User: The target is a winged helix-turn-helix domain-containing protein from Bacilli: MTNSLIARVKSHLARYERLTASHQPTETIEIDGINVDKRARKVFVLEEEQFFTTKEFDLLVYLMEHPNQVLSKEQLFQQVWGMEIYGGDVATVVVHIKKIREKMKQTGSSPLYIETIWGSGYRFNQQK

The starting minibinder is: DPYADFTPSERFVIRILRSLLRSGLISKDNAAAAVARFVLGPNLSREDEESNRRVDAMLDVLGL

This is the structural model for those sequences.
């Protein structure tokens, strides 16, 4: 193996190590055309930033962190609203899902991102 | 008639919630939750495609 070849291998290994060390899956989420920056609390739909309220953001992130899993309204309420004293109504999850779908430009023609699983809850769909 | 597609019960709820919203007696979040409970029932158990469309329509006309 020549010195030039050894140098090229070392360069590729260093690049690989730099890329894997800089990878922080808990800080960003990308599923299809939806990009979330968790540190900045920003959401991009097809590269266009969309404004999400605090609860809308937290609800979307929780769904995207559990792709292709059916999550009940009660589970979503508990995880996103937590133990907020005198808080809320589980019905607010239905309203927040509607708002999130509108901001993701999800039309009624396709359950592209968030699908309602009747009688069970909601699922964030991720295509292979 | 912007309310032509609503049932009499839906129109009544819309009218009441609009009045409460305009007077500041109900928050937007609480009004939206009330719509959801009206359509889906107190246990949210009547959720299906049609009922979700009814929720969406009522929220839209209320500006919620």
């Amino acid at each position: 193996m020549t010195n030039s070849l050894i140098a090229r291998v070392k360069s590729h290994l260093a690049r690989y190590e730099r890329l894997t060390a800089s990878h922080q899956p808990t800080e960003t989420i990308e599923i299809d055309g939806i990009n979330v920056d968790k540190r900045a609390r920003k959401v991009f739909v097809l590269e266009e930033e969309q404004f999400f309220t605090t609860k809308e953001f937290d609800l979307l992130v929780y769904l995207m962190e559990h792709p292709n899993q059916v999550l009940s309204k009660e589970q979503l309420f508990q995880q996103v609203w937590g133990m907020e004293i005198y808080g809320g109504d589980v019905a607010t999850v239905v309203v927040h899902i509607k708002k999130i779908r509108e901001k993701m430009k999800q039309t009624g023609s396709s359950p592209l991102y968030i699908e309602t699983i009747w009688g069970s809850g909601y699922r964030f769909n991720q295509q292979k | 008639d912007p309310y032509a597609d609503f049932t009499p019960s839906e129109r009544f709820v819309i009218r009441i919630l609009r009045s409460l919203l305009r007077s500041g007696l109900i928050s937007k979040d609480n009004a939206a939750a009330a719509v959801a409970r009206f359509v889906l029932g107190p246990n949210l158990s009547r959720e299906d495609e049609e009922s979700n469309r009814r929720v969406d329509a009522m929220l839209d006309v209320l500006g919620l």

Where does it sit?

Reply: All structures and binding effects here come from computed models of the complex, not measurements. The binder's second helix lies against target Asp89, Ala91 and Val95, the following loop reaches target Lys73 and Trp118, and its third helix meets target Lys98. Residues numbered up to 64 are the binder's unless stated otherwise; higher numbers are the target's. Each variant is built on and compared with the best design so far, the reference.

User: Would p.Leu44Trp help or hurt the interaction?

Reply: It is predicted to hurt. Leu44, in the loop, rests against target Val90 and Ala91. With tryptophan, no reliable pose emerges, perhaps because its rings are too bulky.

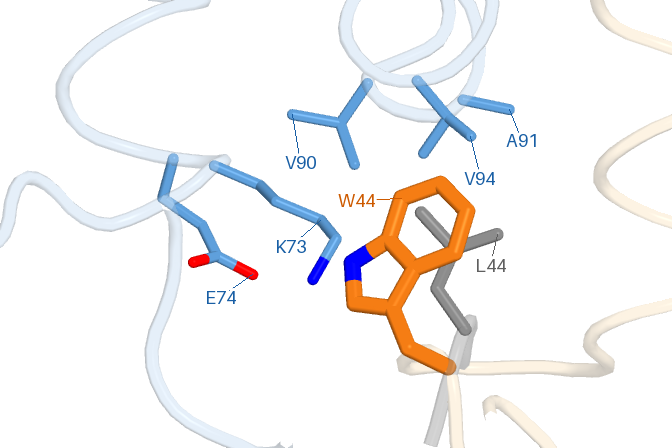
p.Leu44Trp, with the old side chain gray, the new one orange, and target residues including Val90, Ala91 and Val94 blue. Here and below, any dashes link polar atoms that lie close in one sampled model; only those that persist from model to model count as bonds in the text.

User: Is p.Ala33Ser + p.Arg37Tyr + p.Glu47Tyr bad news for binding?

Reply: Yes, predicted binding weakens. In the reference, Ala33 and Arg37 touch target Asp89 and Ala91, and salt bridges join Arg37 to Asp89 and Glu47 to Lys73. The variant cannot be placed confidently. Removing both charges may matter, but no mutation can be blamed individually.

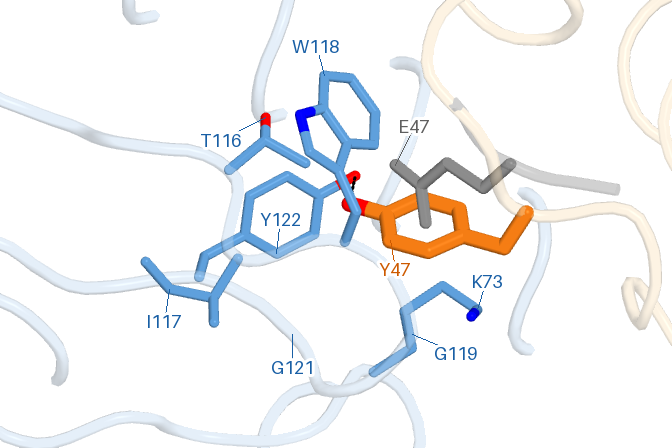
p.Glu47Tyr with target Lys73, Thr116 and Trp118.

User: Is p.Glu47Tyr + p.Asp56Ser + p.Leu64Ile worth synthesizing for tighter binding?

Reply: Likely yes: predicted binding improves, and all three enter the reference. Tyr47 gives up the Lys73 salt bridge but stays against Trp118. Ser56 hydrogen-bonds to Lys98, which aspartate only touched, and Ile64 keeps the backbone hydrogen bond to Lys99. Elsewhere, Asp29 gains hydrogen bonds to target Trp81 and Thr92, and Asn30 to Gly87. The credit belongs to the combination.

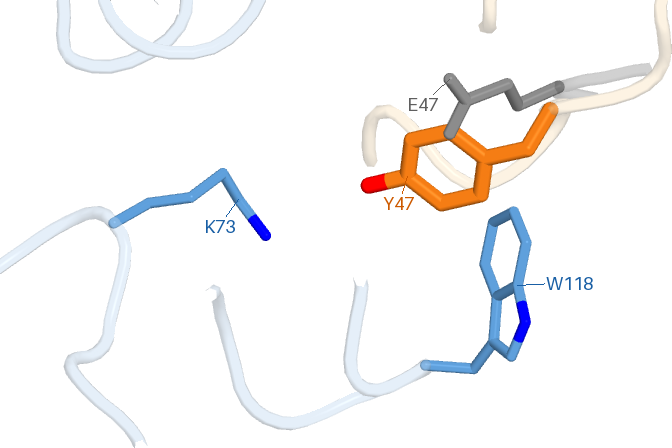
p.Glu47Tyr with target Lys73 and Trp118, the old binder laid onto the new pose.

User: Would p.Leu44Met help or hurt?

Reply: It is expected to hurt badly. Leu44 now lies against target Lys73 and Ala91, and methionine leaves the pose uncertain. Both are hydrophobic, so leucine's branched shape may be what matters.

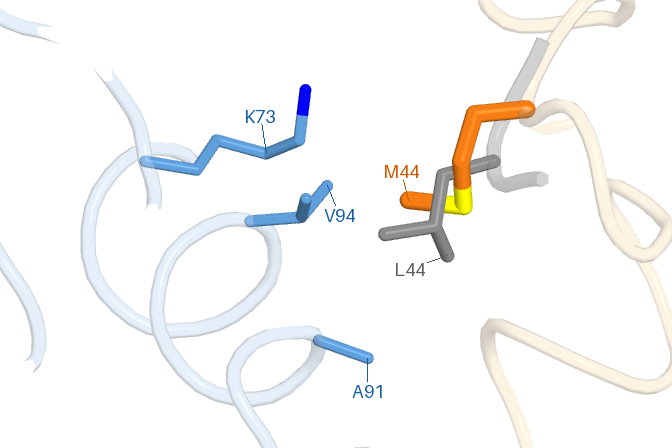
p.Leu44Met laid onto the earlier pose, with target Lys73, Ala91 and Val94.

User: Is p.Ser45Asp bad news?

Reply: No, it's very good news for predicted binding, and it joins the reference. Ser45, in the loop, has no steady partner. Aspartate forms a salt bridge with target Lys73, hydrogen-bonds to the Gly119 backbone and touches Thr116 and Trp118. A carboxylate plausibly suits this spot because a positive charge and a backbone donor lie together. Meanwhile Asn43 meets Trp118, Tyr47 shifts from Trp118 to Arg101, and Ser56 hydrogen-bonds to Glu102.

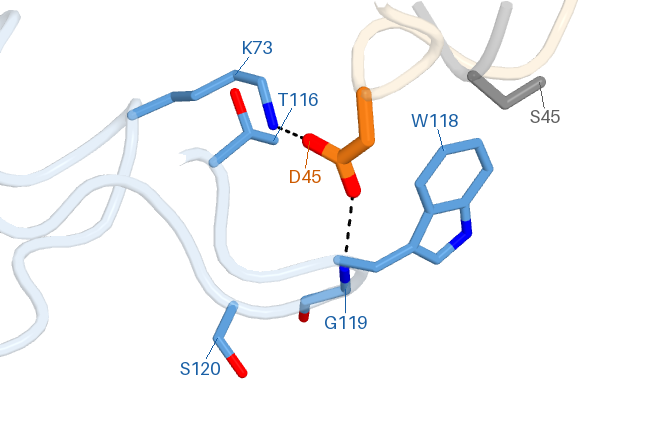
p.Ser45Asp with target Lys73, Trp118 and Gly119, the old binder laid onto the new pose.

User: Is p.Asn43Tyr worth synthesizing?

Reply: No, it is predicted to bind far worse. Asn43 leans on target Trp118, whereas tyrosine finds no lasting contact. Asp45 also loses its salt bridge and its Trp118 contact, suggesting that the larger residue unsettles the loop.

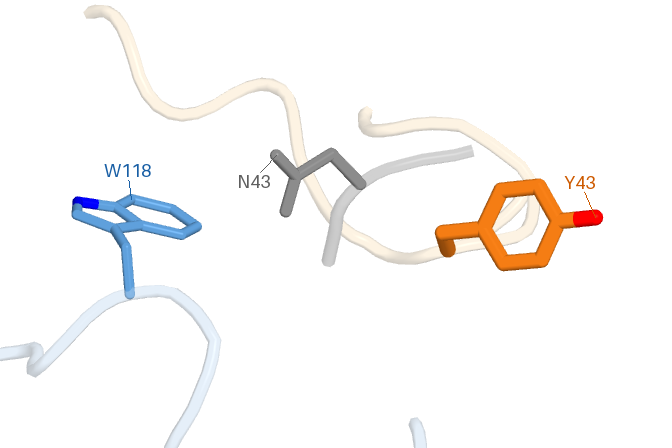
p.Asn43Tyr with target Trp118.

User: Would p.Asn30Glu + p.Arg37Tyr + p.Asn43Asp help or hurt?

Reply: Hurt greatly, by prediction. The original residues contact target Gly87, Asp89 and Trp118 respectively, and the variant has no dependable pose. Adding acids while removing arginine may disfavor the approach to Asp89, though the effects cannot be separated.

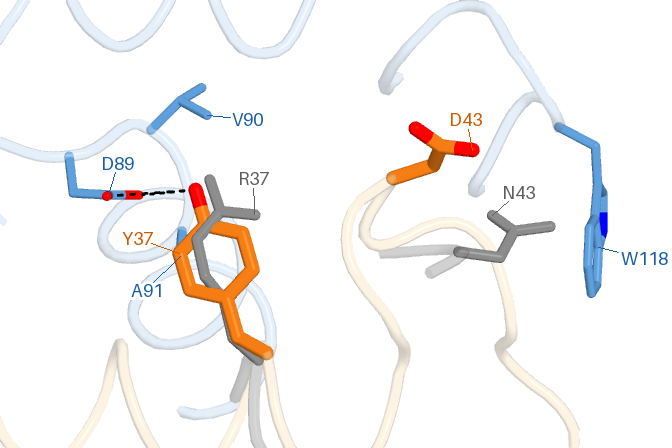
p.Arg37Tyr + p.Asn43Asp with target Asp89, Ala91 and Trp118.

User: Is p.Asp45Phe bad news?

Reply: Yes, modelled binding falls sharply. The ring spreads over target Lys73 and the stretch from Trp118 to Tyr122, but cannot make aspartate's salt bridge or hydrogen bond. Broader packing apparently does not replace those polar interactions.

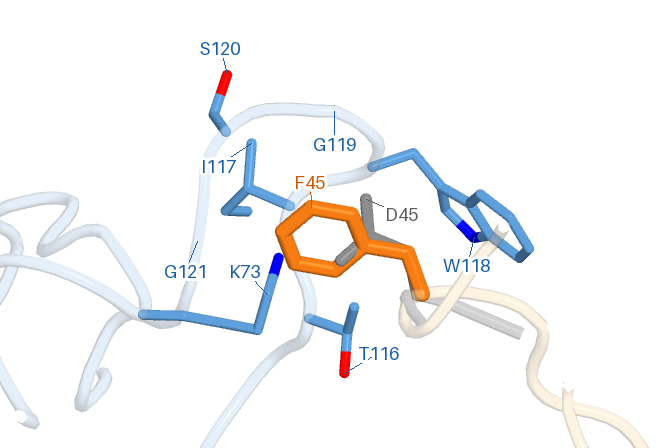
p.Asp45Phe with target Lys73, Trp118, Gly119 and Ser120.

User: Is p.Leu44Phe worth making for tighter binding?

Reply: No, expected binding is much weaker. Phenylalanine keeps leucine's contacts with target Lys73 and Ala91 and adds Val94. However, Asn43 and Asp45 leave Trp118, and Asp45 loses its Gly119 hydrogen bond. The ring seems to fit at its neighbors' expense.

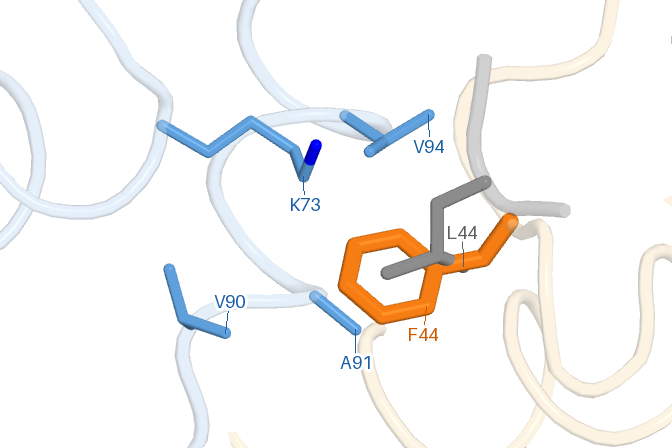
p.Leu44Phe with target Lys73, Ala91 and Val94.

User: Would p.Asn52Glu help or hurt?

Reply: It is predicted to hurt severely. Asn52, in the third helix, only grazes target Lys98, yet glutamate leaves no trustworthy pose. That faint contact does not explain the loss.

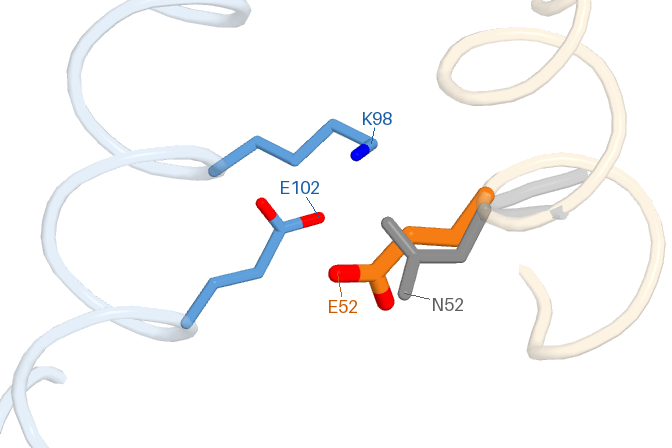
p.Asn52Glu laid onto the earlier pose, with target Lys98 and Glu102.

User: Is p.Arg37Ile + p.Leu44Met + p.Arg46Tyr bad news?

Reply: Yes, very bad for computed binding. It replaces the salt-bridge partner of target Asp89, the leucine against Lys73 and Ala91, and an arginine resting on Trp118. No convincing pose remains. Since p.Leu44Met does that alone, the other mutations' share is unknown.

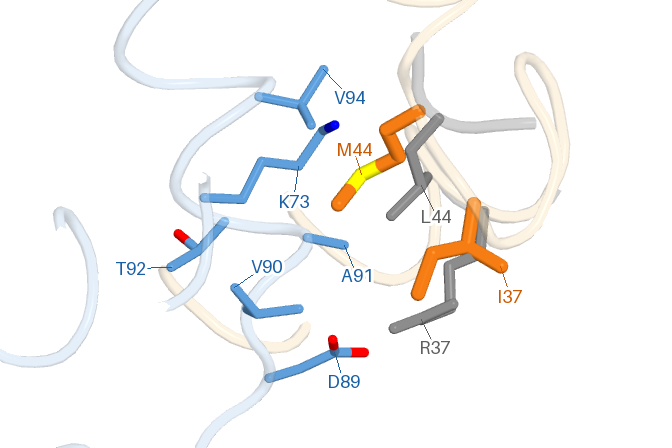
p.Arg37Ile + p.Leu44Met laid onto the earlier pose, with target Lys73, Asp89 and Ala91.

User: Is p.Ala32Met worth synthesizing?

Reply: Likely yes: it is predicted to bind better and becomes the reference. Ala32, in the second helix, touches only target Val95. Methionine also reaches Lys99, and Leu59 settles against Val95. The longer nonpolar chain probably fills space there, outweighing the lost contacts of Asn43 with Trp118 and Tyr47 with Arg101.

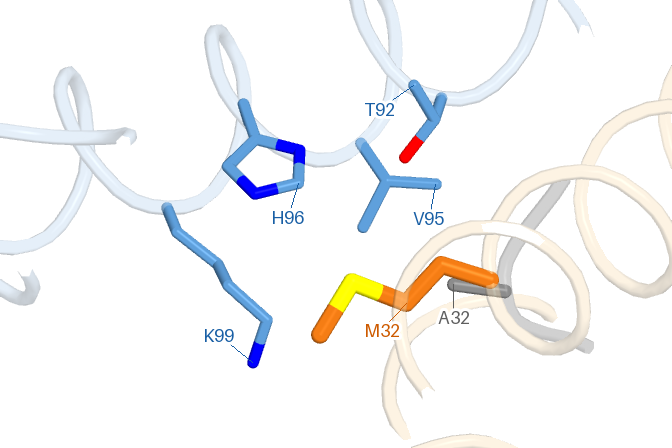
p.Ala32Met with target Val95 and Lys99.

User: Would p.Ser56Asp help or hurt?

Reply: Neither, really: predicted binding is about the same, so Ser56 stays. Restoring aspartate trades the hydrogen bond to target Lys98 for a salt bridge, but puts a negative charge near Glu102. Attraction and repulsion may cancel.

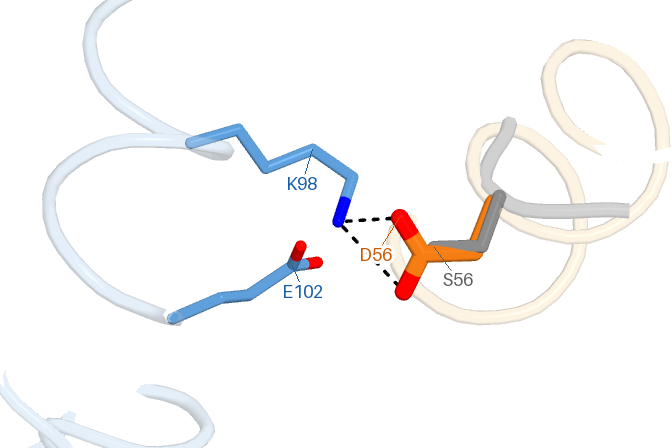
p.Ser56Asp with target Lys98 and Glu102.

User: Is p.Leu44Met bad news on this reference?

Reply: Yes, modelled binding drops again, though less steeply. Leucine here touches target Ala91 and Val94. Methionine keeps Val94 but swaps Ala91 for Lys73, and Leu59 loses Val95. Again, shape seems to matter beyond hydrophobicity.

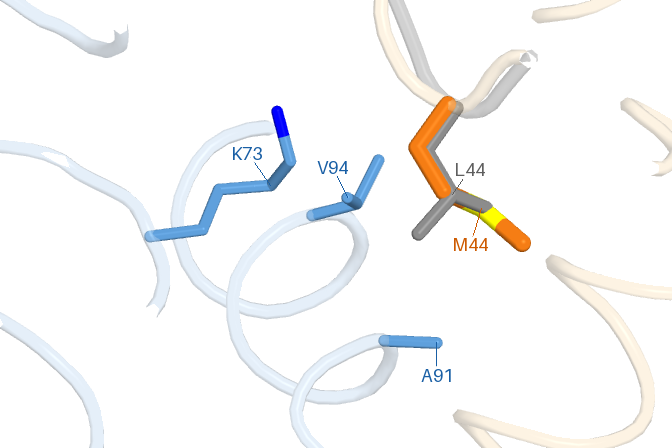
p.Leu44Met with target Lys73, Ala91 and Val94.

User: Is p.Asp29Glu + p.Tyr47His + p.Leu59Phe worth synthesizing?

Reply: No, it is expected to bind far worse. Asp29 hydrogen-bonds to target Trp81, Thr92 and His96, which the longer glutamate merely brushes. His47 meets Thr116 where tyrosine skimmed Trp118. Phe59 keeps Val95 and adds Lys99, while Met32 loses Lys99 and Asn52 loses a hydrogen bond to Lys98. The missing hydrogen bonds are a plausible cause, but no mutation is isolated.

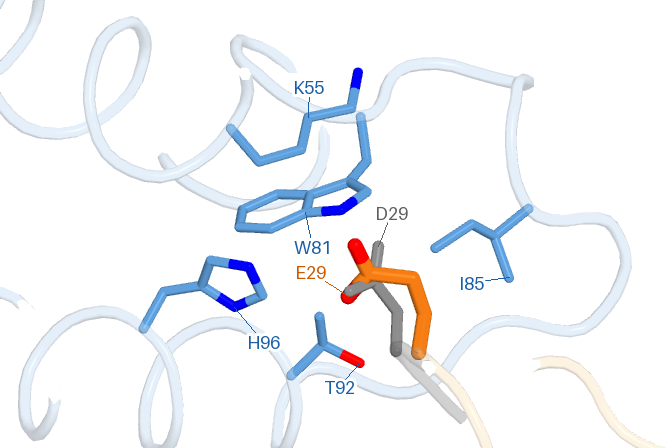
p.Asp29Glu with target Trp81, Thr92 and His96.

User: Would p.Arg37Leu help or hurt?

Reply: Hurt, according to the prediction. Leucine keeps the contact with target Ala91 but loses the Asp89 salt bridge, and Ala33 also parts from Asp89. This single change suggests that arginine's charge matters.

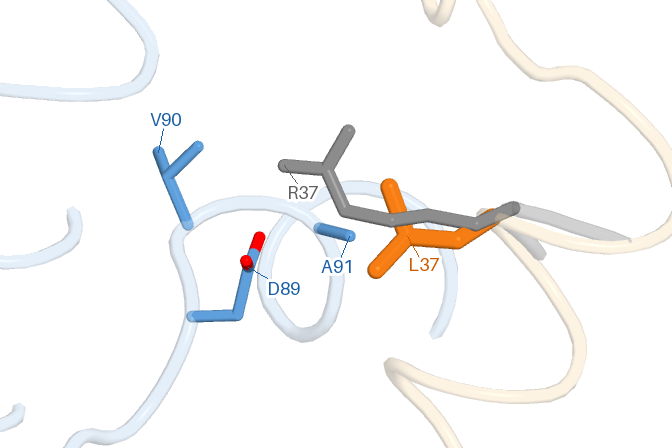
p.Arg37Leu with target Asp89, Val90 and Ala91.

User: Which design is best overall?

Reply: The one carrying p.Ala32Met + p.Ser45Asp + p.Glu47Tyr + p.Asp56Ser + p.Leu64Ile. It has a confidently modelled interface and is predicted to bind far better than the start.

Its sequence is: DPYADFTPSERFVIRILRSLLRSGLISKDNAMAAVARFVLGPNLDRYDEESNRRVSAMLDVLGI

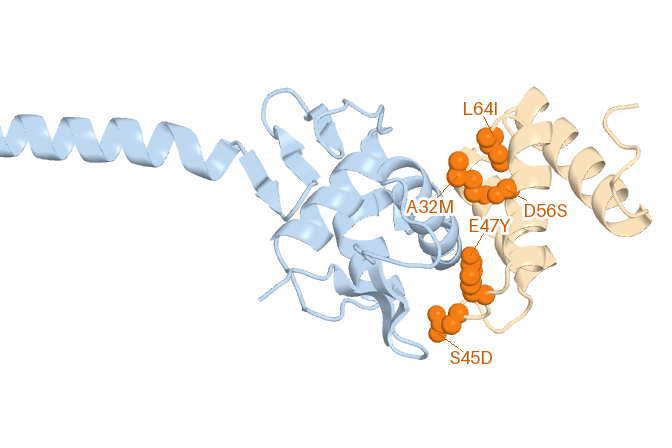
The final complex, with the target pale blue, the binder pale orange and side chains that differ from the start as orange spheres.

User: What does this target want from a binder?

Reply: The predictions favor complementary charges around a snug hydrophobic patch. The clearest preference is aspartate at binder position 45, facing target Lys73 and the Gly119 backbone, alongside arginine at 37 for Asp89. For packing, they favor leucine at 44 against Ala91 and Val94, and methionine at 32 across Val95 and Lys99.

Short polar residues supply hydrogen bonds: Asn52 to target Lys98 and, with less direct evidence of its value, Asp29 to Trp81 and His96. Position 56 accepts serine or aspartate.

The predictions disfavor aromatic residues at loop positions 43 to 45, methionine at 44, glutamate at 52 and losing the positive charge at 37. Extra packing appears not to pay when it displaces these polar contacts.